# Recognizing a UPF0113 protein with a nanobody

The target, a UPF0113 domain-containing protein from Metallosphaera, presents a largely helical site where leucine, isoleucine and tyrosine side chains lie among charged residues and exposed backbone. A binder must cover the nonpolar surface while compensating the polar groups it takes out of water.

Target sequence: MFIEKRVRKLTNKEKKTILASLSSYGCRKIQLDLELYQIGKLIYGTNDNVPSQITKILSKDINIVSIGLPLLSLGKKGVMPLLPLGTKMAEVCSNKIVLPTSLAQKVLYGKPVVVKERYSFYKALLIDENNDFLSFVKLRRRRDDTVIIPILDIGWYLREGG

Starting nanobody: QVQLQESGGGLVQAGGSLRLSCAASGSVSSIDAMGWYRQAPGKEREFVAGIISDGGIYYADSVKGRFTISRDNDTVYLQMNSLKPEDTAVYYCAAITLSSRRLGRLRRYWGQGTQVTVSS

Folding the sequences together gives this model.
Amino acid sequence: MFIEKRVRKLTNKEKKTILASLSSYGCRKIQLDLELYQIGKLIYGTNDNVPSQITKILSKDINIVSIGLPLLSLGKKGVMPLLPLGTKMAEVCSNKIVLPTSLAQKVLYGKPVVVKERYSFYKALLIDENNDFLSFVKLRRRRDDTVIIPILDIGWYLREGG
Amino acid sequence: QVQLQESGGGLVQAGGSLRLSCAASGSVSSIDAMGWYRQAPGKEREFVAGIISDGGIYYADSVKGRFTISRDNDTVYLQMNSLKPEDTAVYYCAAITLSSRRLGRLRRYWGQGTQVTVSS
């Protein structure tokens, strides 16, 4: 049985507010030449302007797979960028961490890791040596080290991908 | 390419138990996580339980203490105890692969589902 999902187009003000929340990653101005649509907790970006008559149909008895790319998730802890937006953010955000492959894999599998480096920021992009985006992390500074804590990991996609 | 085959569904009285199995075939060495989801009539598919290749385990709050996920090689199991009528659903197995160890290269594979019906 199909459950109705309301599809809502975001206003320019809402778009500006959501993108401003990404400043914690050290991002300059993020320009998205996309229309943003909310379906449930997810915000999608697409080049197409979806007419209101189509959004009414999609919101009723039609099971919607997607409208463009899922860029953000709205939750109790606020706005969380998702993987498609992370690729764009890797081009314009300064807060970046590179880890050895074995530690990066632990982070992707949902495990915190400890490093000796100190950072001036508390949220960052995890990237590889080629500047390719892997995931998002948060940082907790301790007396002698830094704990790198996954924000997105495979466990998130297990729980939220259903 | 990963193929998934569920088994073990059926009809059971409330309070009873069932054990679901999901056998993976194909490129099974590339599987980074496996899990179970369920969909009741008129509801959206929801997460039930999942297991990461490194042994990490997750449960939905509604099944904690009653369901146990485990993995033996390329087969994942869901032991369901103290079943309730609200557990009635089609249960789907899923596998997740990461190409080049990147979340952006995540692929999800689904089984065809197995019906679980809990009568009161």
């Amino acid at each position: 049985m199909f459950i109705e999902k309301r599809v809502r187009k975001l206003t320019n003000k809402e778009k500006k507010t959501i993108l401003a929340s990404l400043s914690s990653y050290g991002c300059r101005k993020i320009q998205l030449d996309l229309e943003l649509y909310q379906i449930g907790k997810l915000i999608y970006g697409t080049n197409d302007n979806v007419p209101s008559q189509i959004t009414k149909i999609l919101s009723k008895d039609i099971n919607i797979v997607s409208i463009g790319l899922p860029l953000l998730s709205l939750g109790k802890k606020g706005v969380m960028p998702l993987l498609p937006l992370g690729t764009k953010m890797a081009e314009v955000c300064s807060n970046k961490i590179v880890l050895p492959t074995s530690l990066a894999q632990k982070v992707l599998y949902g495990k915190p890791v400890v490093v000796k480096e100190r950072y001036s920021f508390y949220k960052a992009l995890l990237i590889d040596e080629n500047n390719d985006f892997l995931s998002f992390v948060k940082l907790r500074r301790r007396r002698d080290d830094t704990v790198i804590i996954p924000i997105l990991d495979i466990g998130w996609y297990l729980r939220e991908g259903g | 390419q990963v193929q998934l085959q569920e088994s073990g569904g059926g009809l059971v009285q409330a309070g009873g138990s069932l054990r679901l199995s999901c056998a993976a075939s194909g490129s099974v060495s590339s599987i980074d996580a496996m899990g179970w989801y369920r969909q009741a009539p008129g509801k959206e598919r929801e997460f039930v339980a999942g297991i990461i290749s490194d042994g990490g385990i997750y449960y939905a709050d509604s099944v904690k203490g009653r369901f146990t996920i485990s993995r033996d090689n390329d087969t994942v199991y869901l032991q369901m105890n103290s079943l309730k009528p609200e557990d009635t659903a089609v249960y789907y197995c899923a596998a997740i692969t990461l190409s080049s160890r990147r979340l952006g290269r995540l692929r999800r594979y689904w089984g065809q589902g197995t019906q679980v019906t809990v009568s009161s």

All structures and effects described here come from computational prediction, not measurement. Residues are numbered sequentially along each chain, without an antibody numbering scheme.

In the starting complex, the binder's A33, I52 and I96 gather around target I154 and L158, while its D32, S53 and D54 meet target Y109. The third complementarity-determining loop, CDR3, also reaches target L83, L134 and Y157. Each candidate is built from the incumbent, the best design so far, and compared with it.

## 1. A33D and I52P

With A33D in CDR1 and I52P in CDR2, predicted affinity decreases sharply. Both original side chains rest against target I154 and L158, and the candidate has no reliable modelled pose. Burying a carboxylate among hydrocarbons may be costly, and proline restricts the backbone, but their effects cannot be separated here. The starting design remains the incumbent.

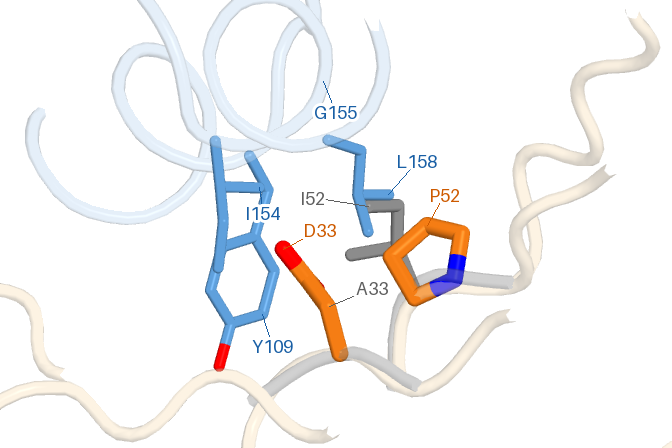
A33D and I52P overlaid on the earlier pose near target Y109, I154 and L158, with old side chains gray, new ones orange and target residues blue. These views use one predicted model apiece and draw its polar contacts as dashes; the text counts only contacts that most of the models share.

## 2. I52S, S53M and D54Y

Rewriting CDR2 with I52S, S53M and D54Y is predicted to be very harmful. All three original residues touch target Y109, and binder I52 also reaches target I154 and L158. No dependable complex emerges, perhaps because nonpolar surface is removed at position 52 while bulk is added beside it.

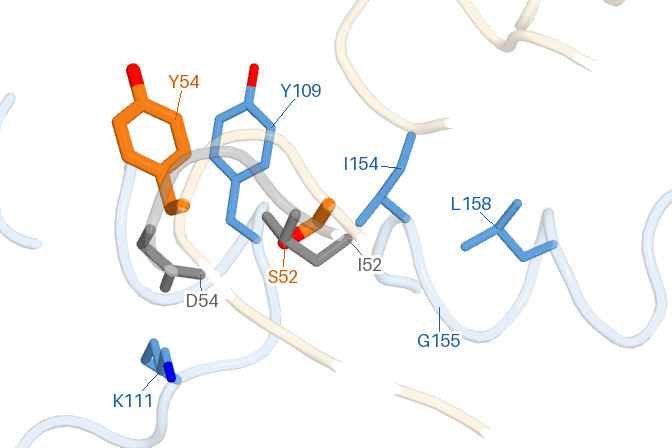
I52S and D54Y with target Y109, K111, I154 and L158.

## 3. I51V, G104A and L106V

I51V in CDR2, with G104A and L106V in CDR3, leaves predicted affinity essentially unchanged. Binder position 51 still grazes target L158, V106 retains the contact with target Y157, and the new methyl group of A104 meets target L134. These modest nonpolar changes appear to be tolerated, but they are not carried forward.

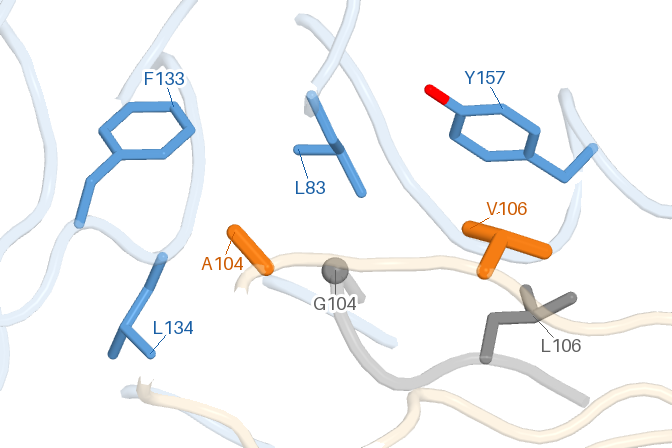
L106V and G104A with target L83, F133, L134 and Y157.

## 4. D32R, L106Q and R108I

A large decrease in predicted affinity follows D32R, L106Q and R108I. In the incumbent, D32 hydrogen-bonds to target Y109, L106 lies against target Y157, and R108 bonds to the backbone of that same Y157. The candidate cannot be placed with confidence. Charge reversal, added polarity and the loss of a side-chain donor could each disturb the hold on these tyrosines.

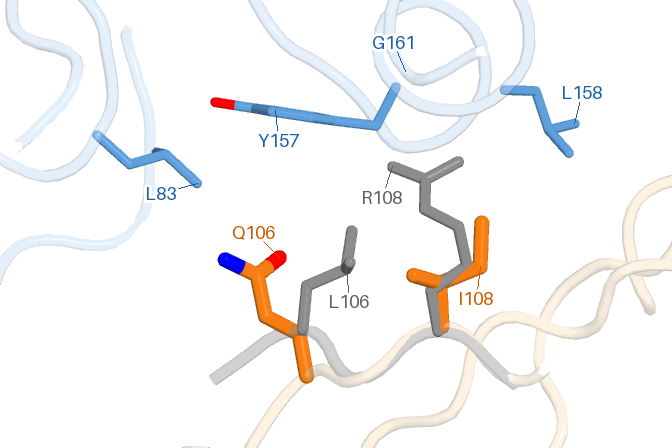
L106Q and R108I overlaid on the earlier pose near target L83, Y157, L158 and G161.

## 5. G50K and R101N

The pair G50K and R101N is predicted to be strongly harmful. Binder G50, in CDR2, only brushes target L158, while R101, in CDR3, hydrogen-bonds to target Q105. With no trustworthy pose to inspect, one possible explanation is that the space beside the target leucine cannot accommodate a long, charged lysine.

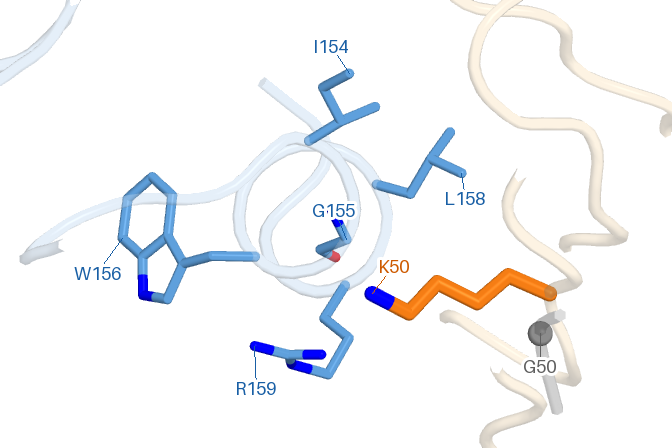
G50K with target I154, G155, W156, L158 and R159.

## 6. A33Y, R101T and L103M

Predicted affinity decreases greatly with A33Y, R101T and L103M, and the binding geometry becomes uncertain. A tyrosine may be too large where binder A33 meets target I154 and L158. The other substitutions also put contacts at risk, namely the bond from binder R101 to target Q105 and the fit of binder L103 among target L83, L108 and I154.

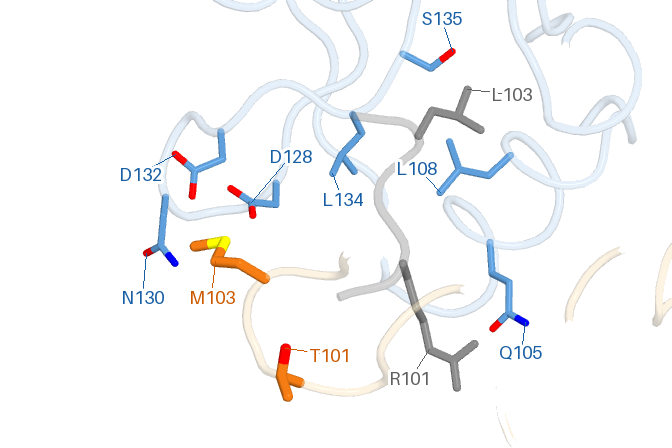
L103M and R101T overlaid on the earlier pose near target Q105, L108, D132 and L134.

## 7. D32S, S53K and L103M

Combining D32S, S53K and L103M is predicted to be harmful. Binder S32 preserves the hydrogen bond to target Y109 without the accompanying packing, and K53 scarcely reaches that tyrosine. Binder M103 touches target L108 and L134 but gives up target L83 and I154. The binder's A33 and I96 also lose target I154, although I96 gains target Y157. Poorer coverage of the target's Y109 and I154 plausibly accounts for the decrease.

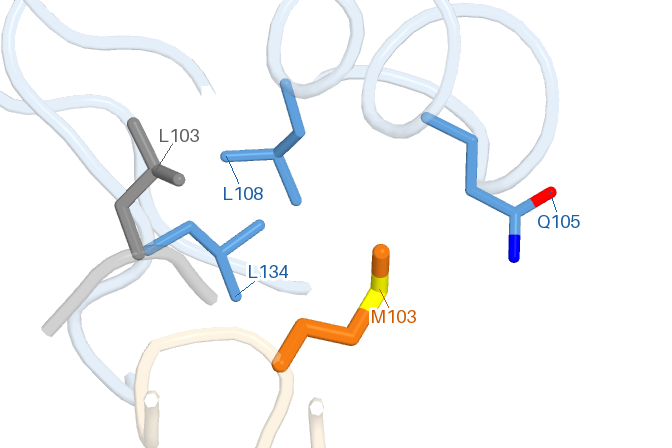
L103M with target Q105, L108 and L134, the old binder overlaid on the new pose.

## 8. I51R, R101D and R108L

With I51R, R101D and R108L, predicted affinity decreases steeply. Binder position 51 remains marginal to target L158. Binder D101 has no persistent contact to replace the bond to target Q105, and the leucine at binder position 108 merely skims target G162, losing the bond to the target's Y157 backbone. Uncompensated loss of hydrogen bonds is a reasonable explanation, though the new charges may also matter.

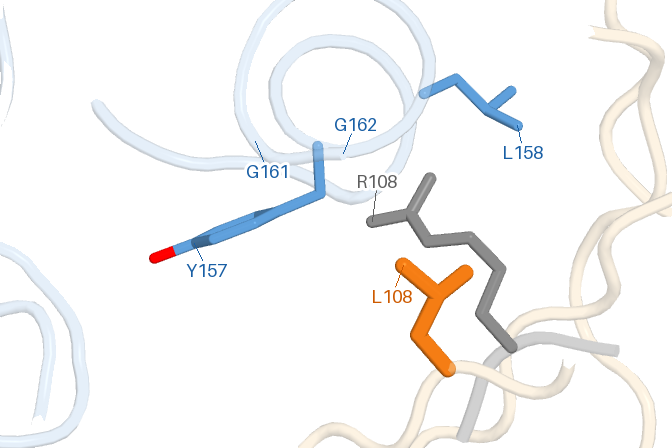
R108L with target Y157, L158, G161 and G162.

## 9. D32E, D54E and L106K

The candidate carrying D32E, D54E and L106K shows a decrease in predicted affinity. Binder E32 keeps its bond to target Y109 and reaches target I154, E54 adds a salt bridge to target K111, and K106 still lies against target Y157. These contacts do not explain the loss. Ordering more flexible side chains or partly desolvating the lysine may outweigh the gains.

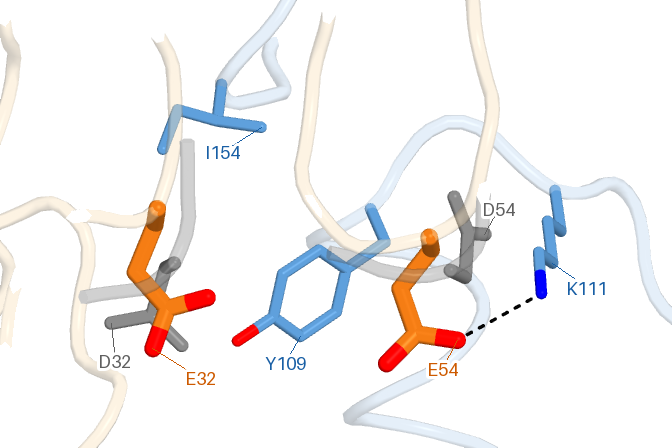
D32E and D54E with target Y109, K111 and I154.

## 10. G56D, R101V and L106I

With G56D in CDR2 and R101V and L106I in CDR3, predicted affinity increases. Binder D56 forms a salt bridge with target K111, where glycine had no lasting contact. Binder V101 trades the hydrogen bond to target Q105 for packing against target L83, and I106 touches that leucine as well as target Y157. Elsewhere, the binder's Y58, I96 and L98 gain contacts with target L158, Y157 and Y109, respectively.

Broader nonpolar contact and the new charge pair may both contribute, and no single substitution can take the credit. All three pass into the new incumbent.

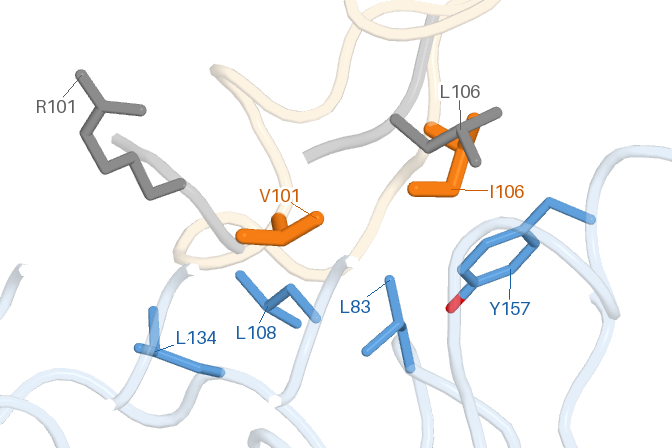
R101V and L106I with target L83, L108, L134 and Y157, the old binder overlaid on the new pose.

## 11. I52W and R102L

Introducing I52W and R102L is predicted to be severely harmful, and no credible pose results. In the incumbent, I52 sits against target Y109 and I154, while R102 in CDR3 lies along target D132 and L134. Tryptophan may crowd the first site, and leucine offers the aspartate at the second no complementary charge.

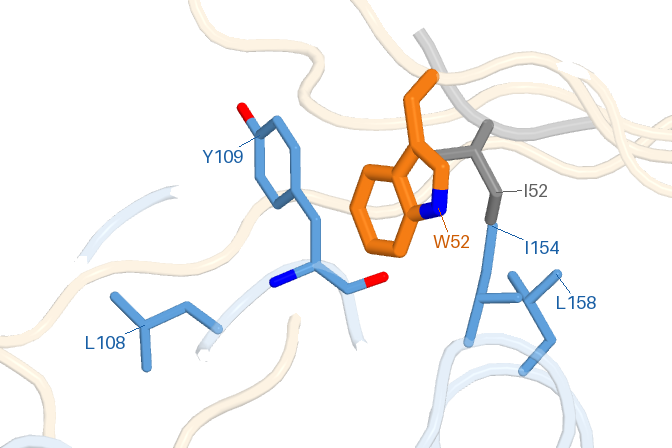
I52W with target L108, Y109, I154 and L158.

## 12. D32F, S53A and R102L

D32F, S53A and R102L together decrease predicted affinity by a wide margin, leaving the pose unresolved. Phenylalanine cannot reproduce the side-chain hydrogen bonding available to binder D32 at target Y109, and alanine removes a hydroxyl near the same ring. The binder also loses its positive charge beside target D132. Any of these losses of polarity could contribute.

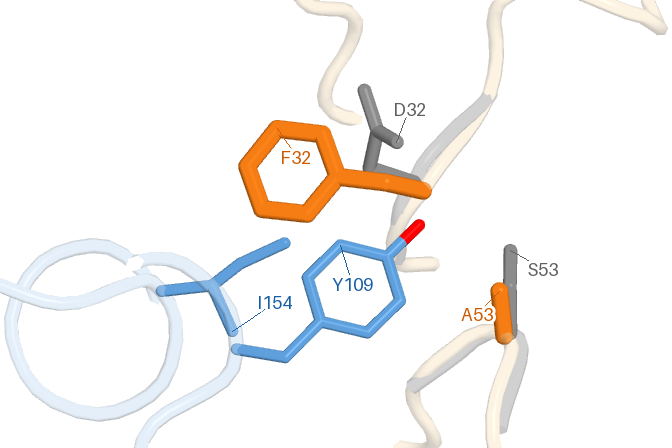
D32F and S53A overlaid on the earlier pose near target Y109 and I154.

## 13. S53A and L98I

Pairing S53A with L98I in CDR3 is predicted to be very harmful. Binder A53 makes fuller contact with target Y109 than serine does. However, where binder L98 spans target Y109, I154 and Y157, I98 retains only I154. Contacts from the binder's I96, V101 and R108 to target Y157, L83 and G161, respectively, also disappear. Moving the side-chain branch toward the backbone may unsettle CDR3, although L98I is not tested alone.

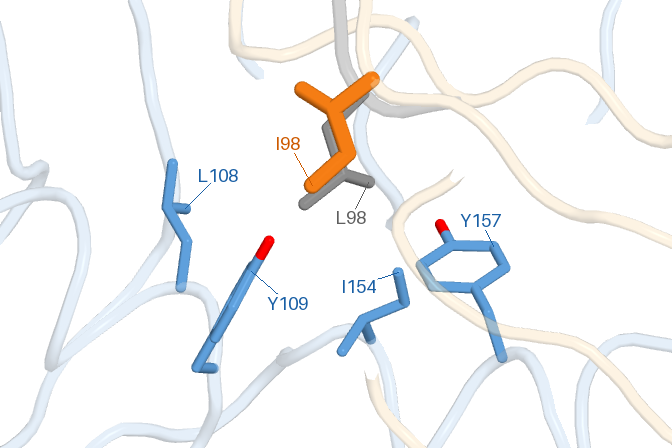
L98I with target L108, Y109, I154 and Y157.

## 14. I52F and R102L

Predicted affinity decreases sharply with I52F and R102L, and the model finds no convincing arrangement. An aromatic ring again replaces the binder isoleucine beside target Y109 and I154. Crowding is plausible, but every candidate containing R102L fares badly, so losing the arginine beside target D132 could equally be responsible.

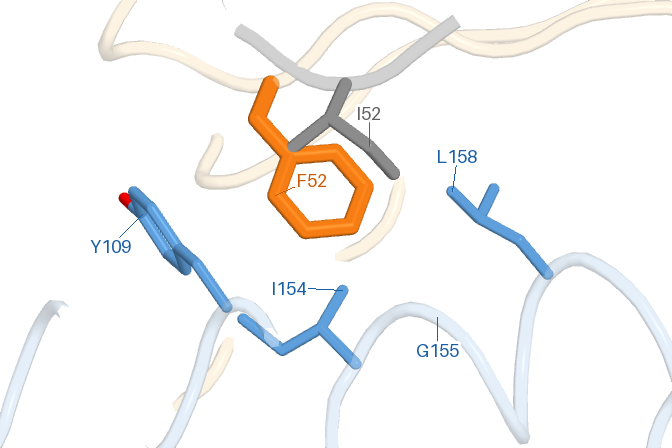
I52F with target Y109, I154, G155 and L158.

## 15. S53V, D54I and R102Y

The substitutions S53V, D54I and R102Y are predicted to be strongly harmful. Binder V53 has no stable contact, and I54 keeps target Y109 but forfeits the salt bridge that the incumbent's D54 makes with target K111. Binder Y102 leaves target D132 and L134, while L98 loses target Y157 and V101 loses target L83. The two charged residues may help position the nonpolar ones.

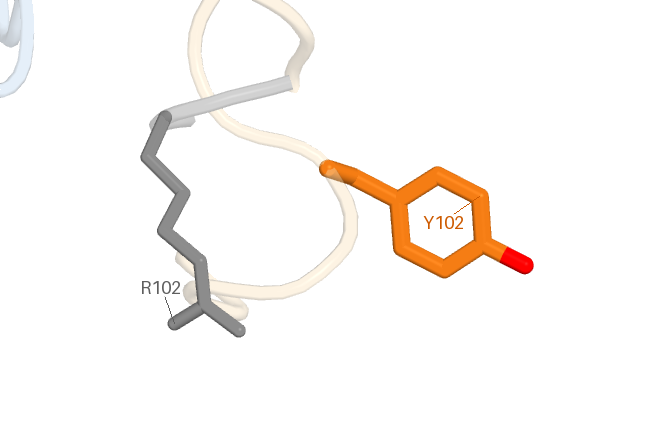
R102Y, with the old binder overlaid on the new pose and no target residue near enough to draw.

## 16. I52P and R108Y

Introducing I52P and R108Y is predicted to be helpful. Binder P52 rests against target I154 and L158, where isoleucine touched target Y109 and I154. Binder Y108 preserves the hydrogen bond to the target's Y157 backbone and extends the packing from target G161 to Y157 and G162. The binder's framework residue W110 also gains target G162.

Salt bridges from binder E44 to target K5 and from binder D56 to target K111 are lost, suggesting that the added packing outweighs them. Proline is evidently acceptable in this setting, which casts suspicion on A33D in candidate 1. Both substitutions enter the incumbent.

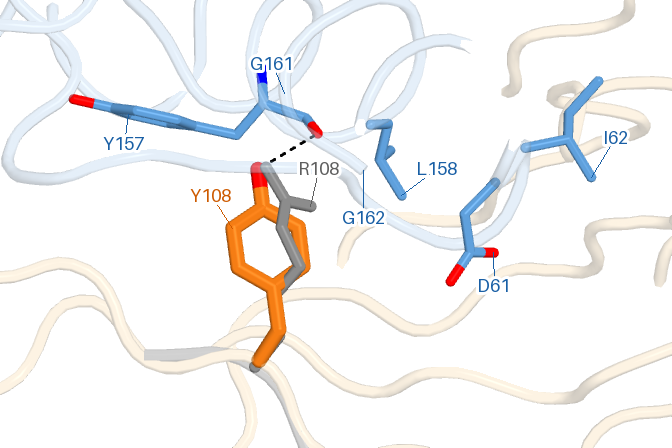
R108Y with target I62, Y157, L158, G161 and G162.

## 17. G55Q and Y108R

G55Q in CDR2, with the reversion Y108R, produces a large decrease in predicted affinity and no reliable pose. The reversion removes the ring lying against target Y157, G161 and G162, yet arginine supports a defined complex in earlier designs. Binder G55 only brushes target K111, but its backbone freedom may matter near P52. The cause remains open, and the incumbent stands.

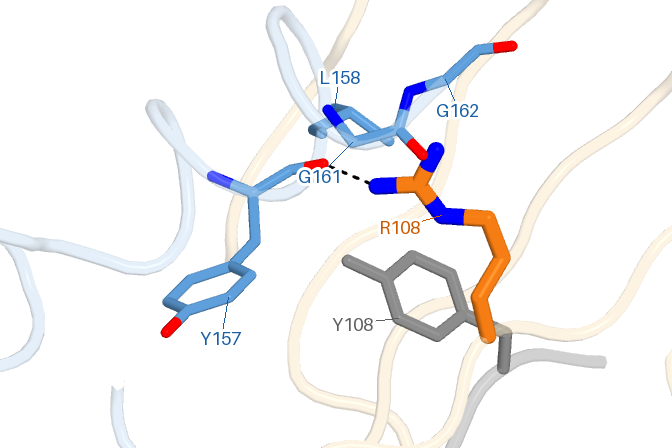
Y108R with target Y157, L158, G161 and G162.

## The resulting design

Candidate 16 is the best overall. It carries I52P, G56D, R101V, L106I and R108Y, and its predicted affinity is far higher than that of the starting nanobody.

Final sequence: QVQLQESGGGLVQAGGSLRLSCAASGSVSSIDAMGWYRQAPGKEREFVAGIPSDGDIYYADSVKGRFTISRDNDTVYLQMNSLKPEDTAVYYCAAITLSSVRLGRIRYYWGQGTQVTVSS

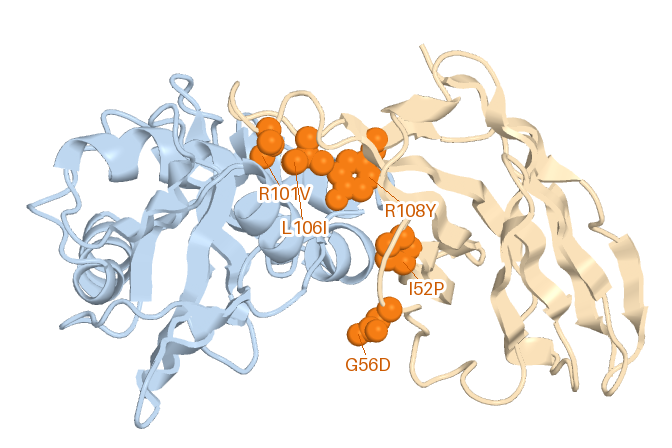
The whole final complex, with the target pale blue, the binder pale orange and side chains that differ from the start as orange spheres.

## What this target asks of a binder

The predictions favor closely fitted nonpolar coverage of target I154, Y157 and L158, supplied by the binder's A33, F47, P52, Y58, I96 and L98. Compact branched side chains at binder positions 101 and 106 extend that coverage to target L83. Tyrosine at binder position 108 combines a hydrogen bond to the target backbone with packing against its C-terminal glycines.

Around this core, the predictions favor retaining polar partners. In the final model, binder D32 and S53 hydrogen-bond to target Y109, while binder D54 and R102 pair with target K111 and D128, respectively. The binder's framework adds bonds from Y37 and R45 to the target backbone, from Q39 to target N63, and a salt bridge from E44 to target R6.

Because the substitutions come in groups, warnings about individual positions are inferences. The predictions disfavor candidates that put charge or bulk at binder positions 33 or 50, replace its D32, D54 or R102 with hydrophobic residues, or shift the branching at position 98. They favor widening the nonpolar contact while keeping its polar border, and an added salt bridge does not by itself ensure higher predicted affinity.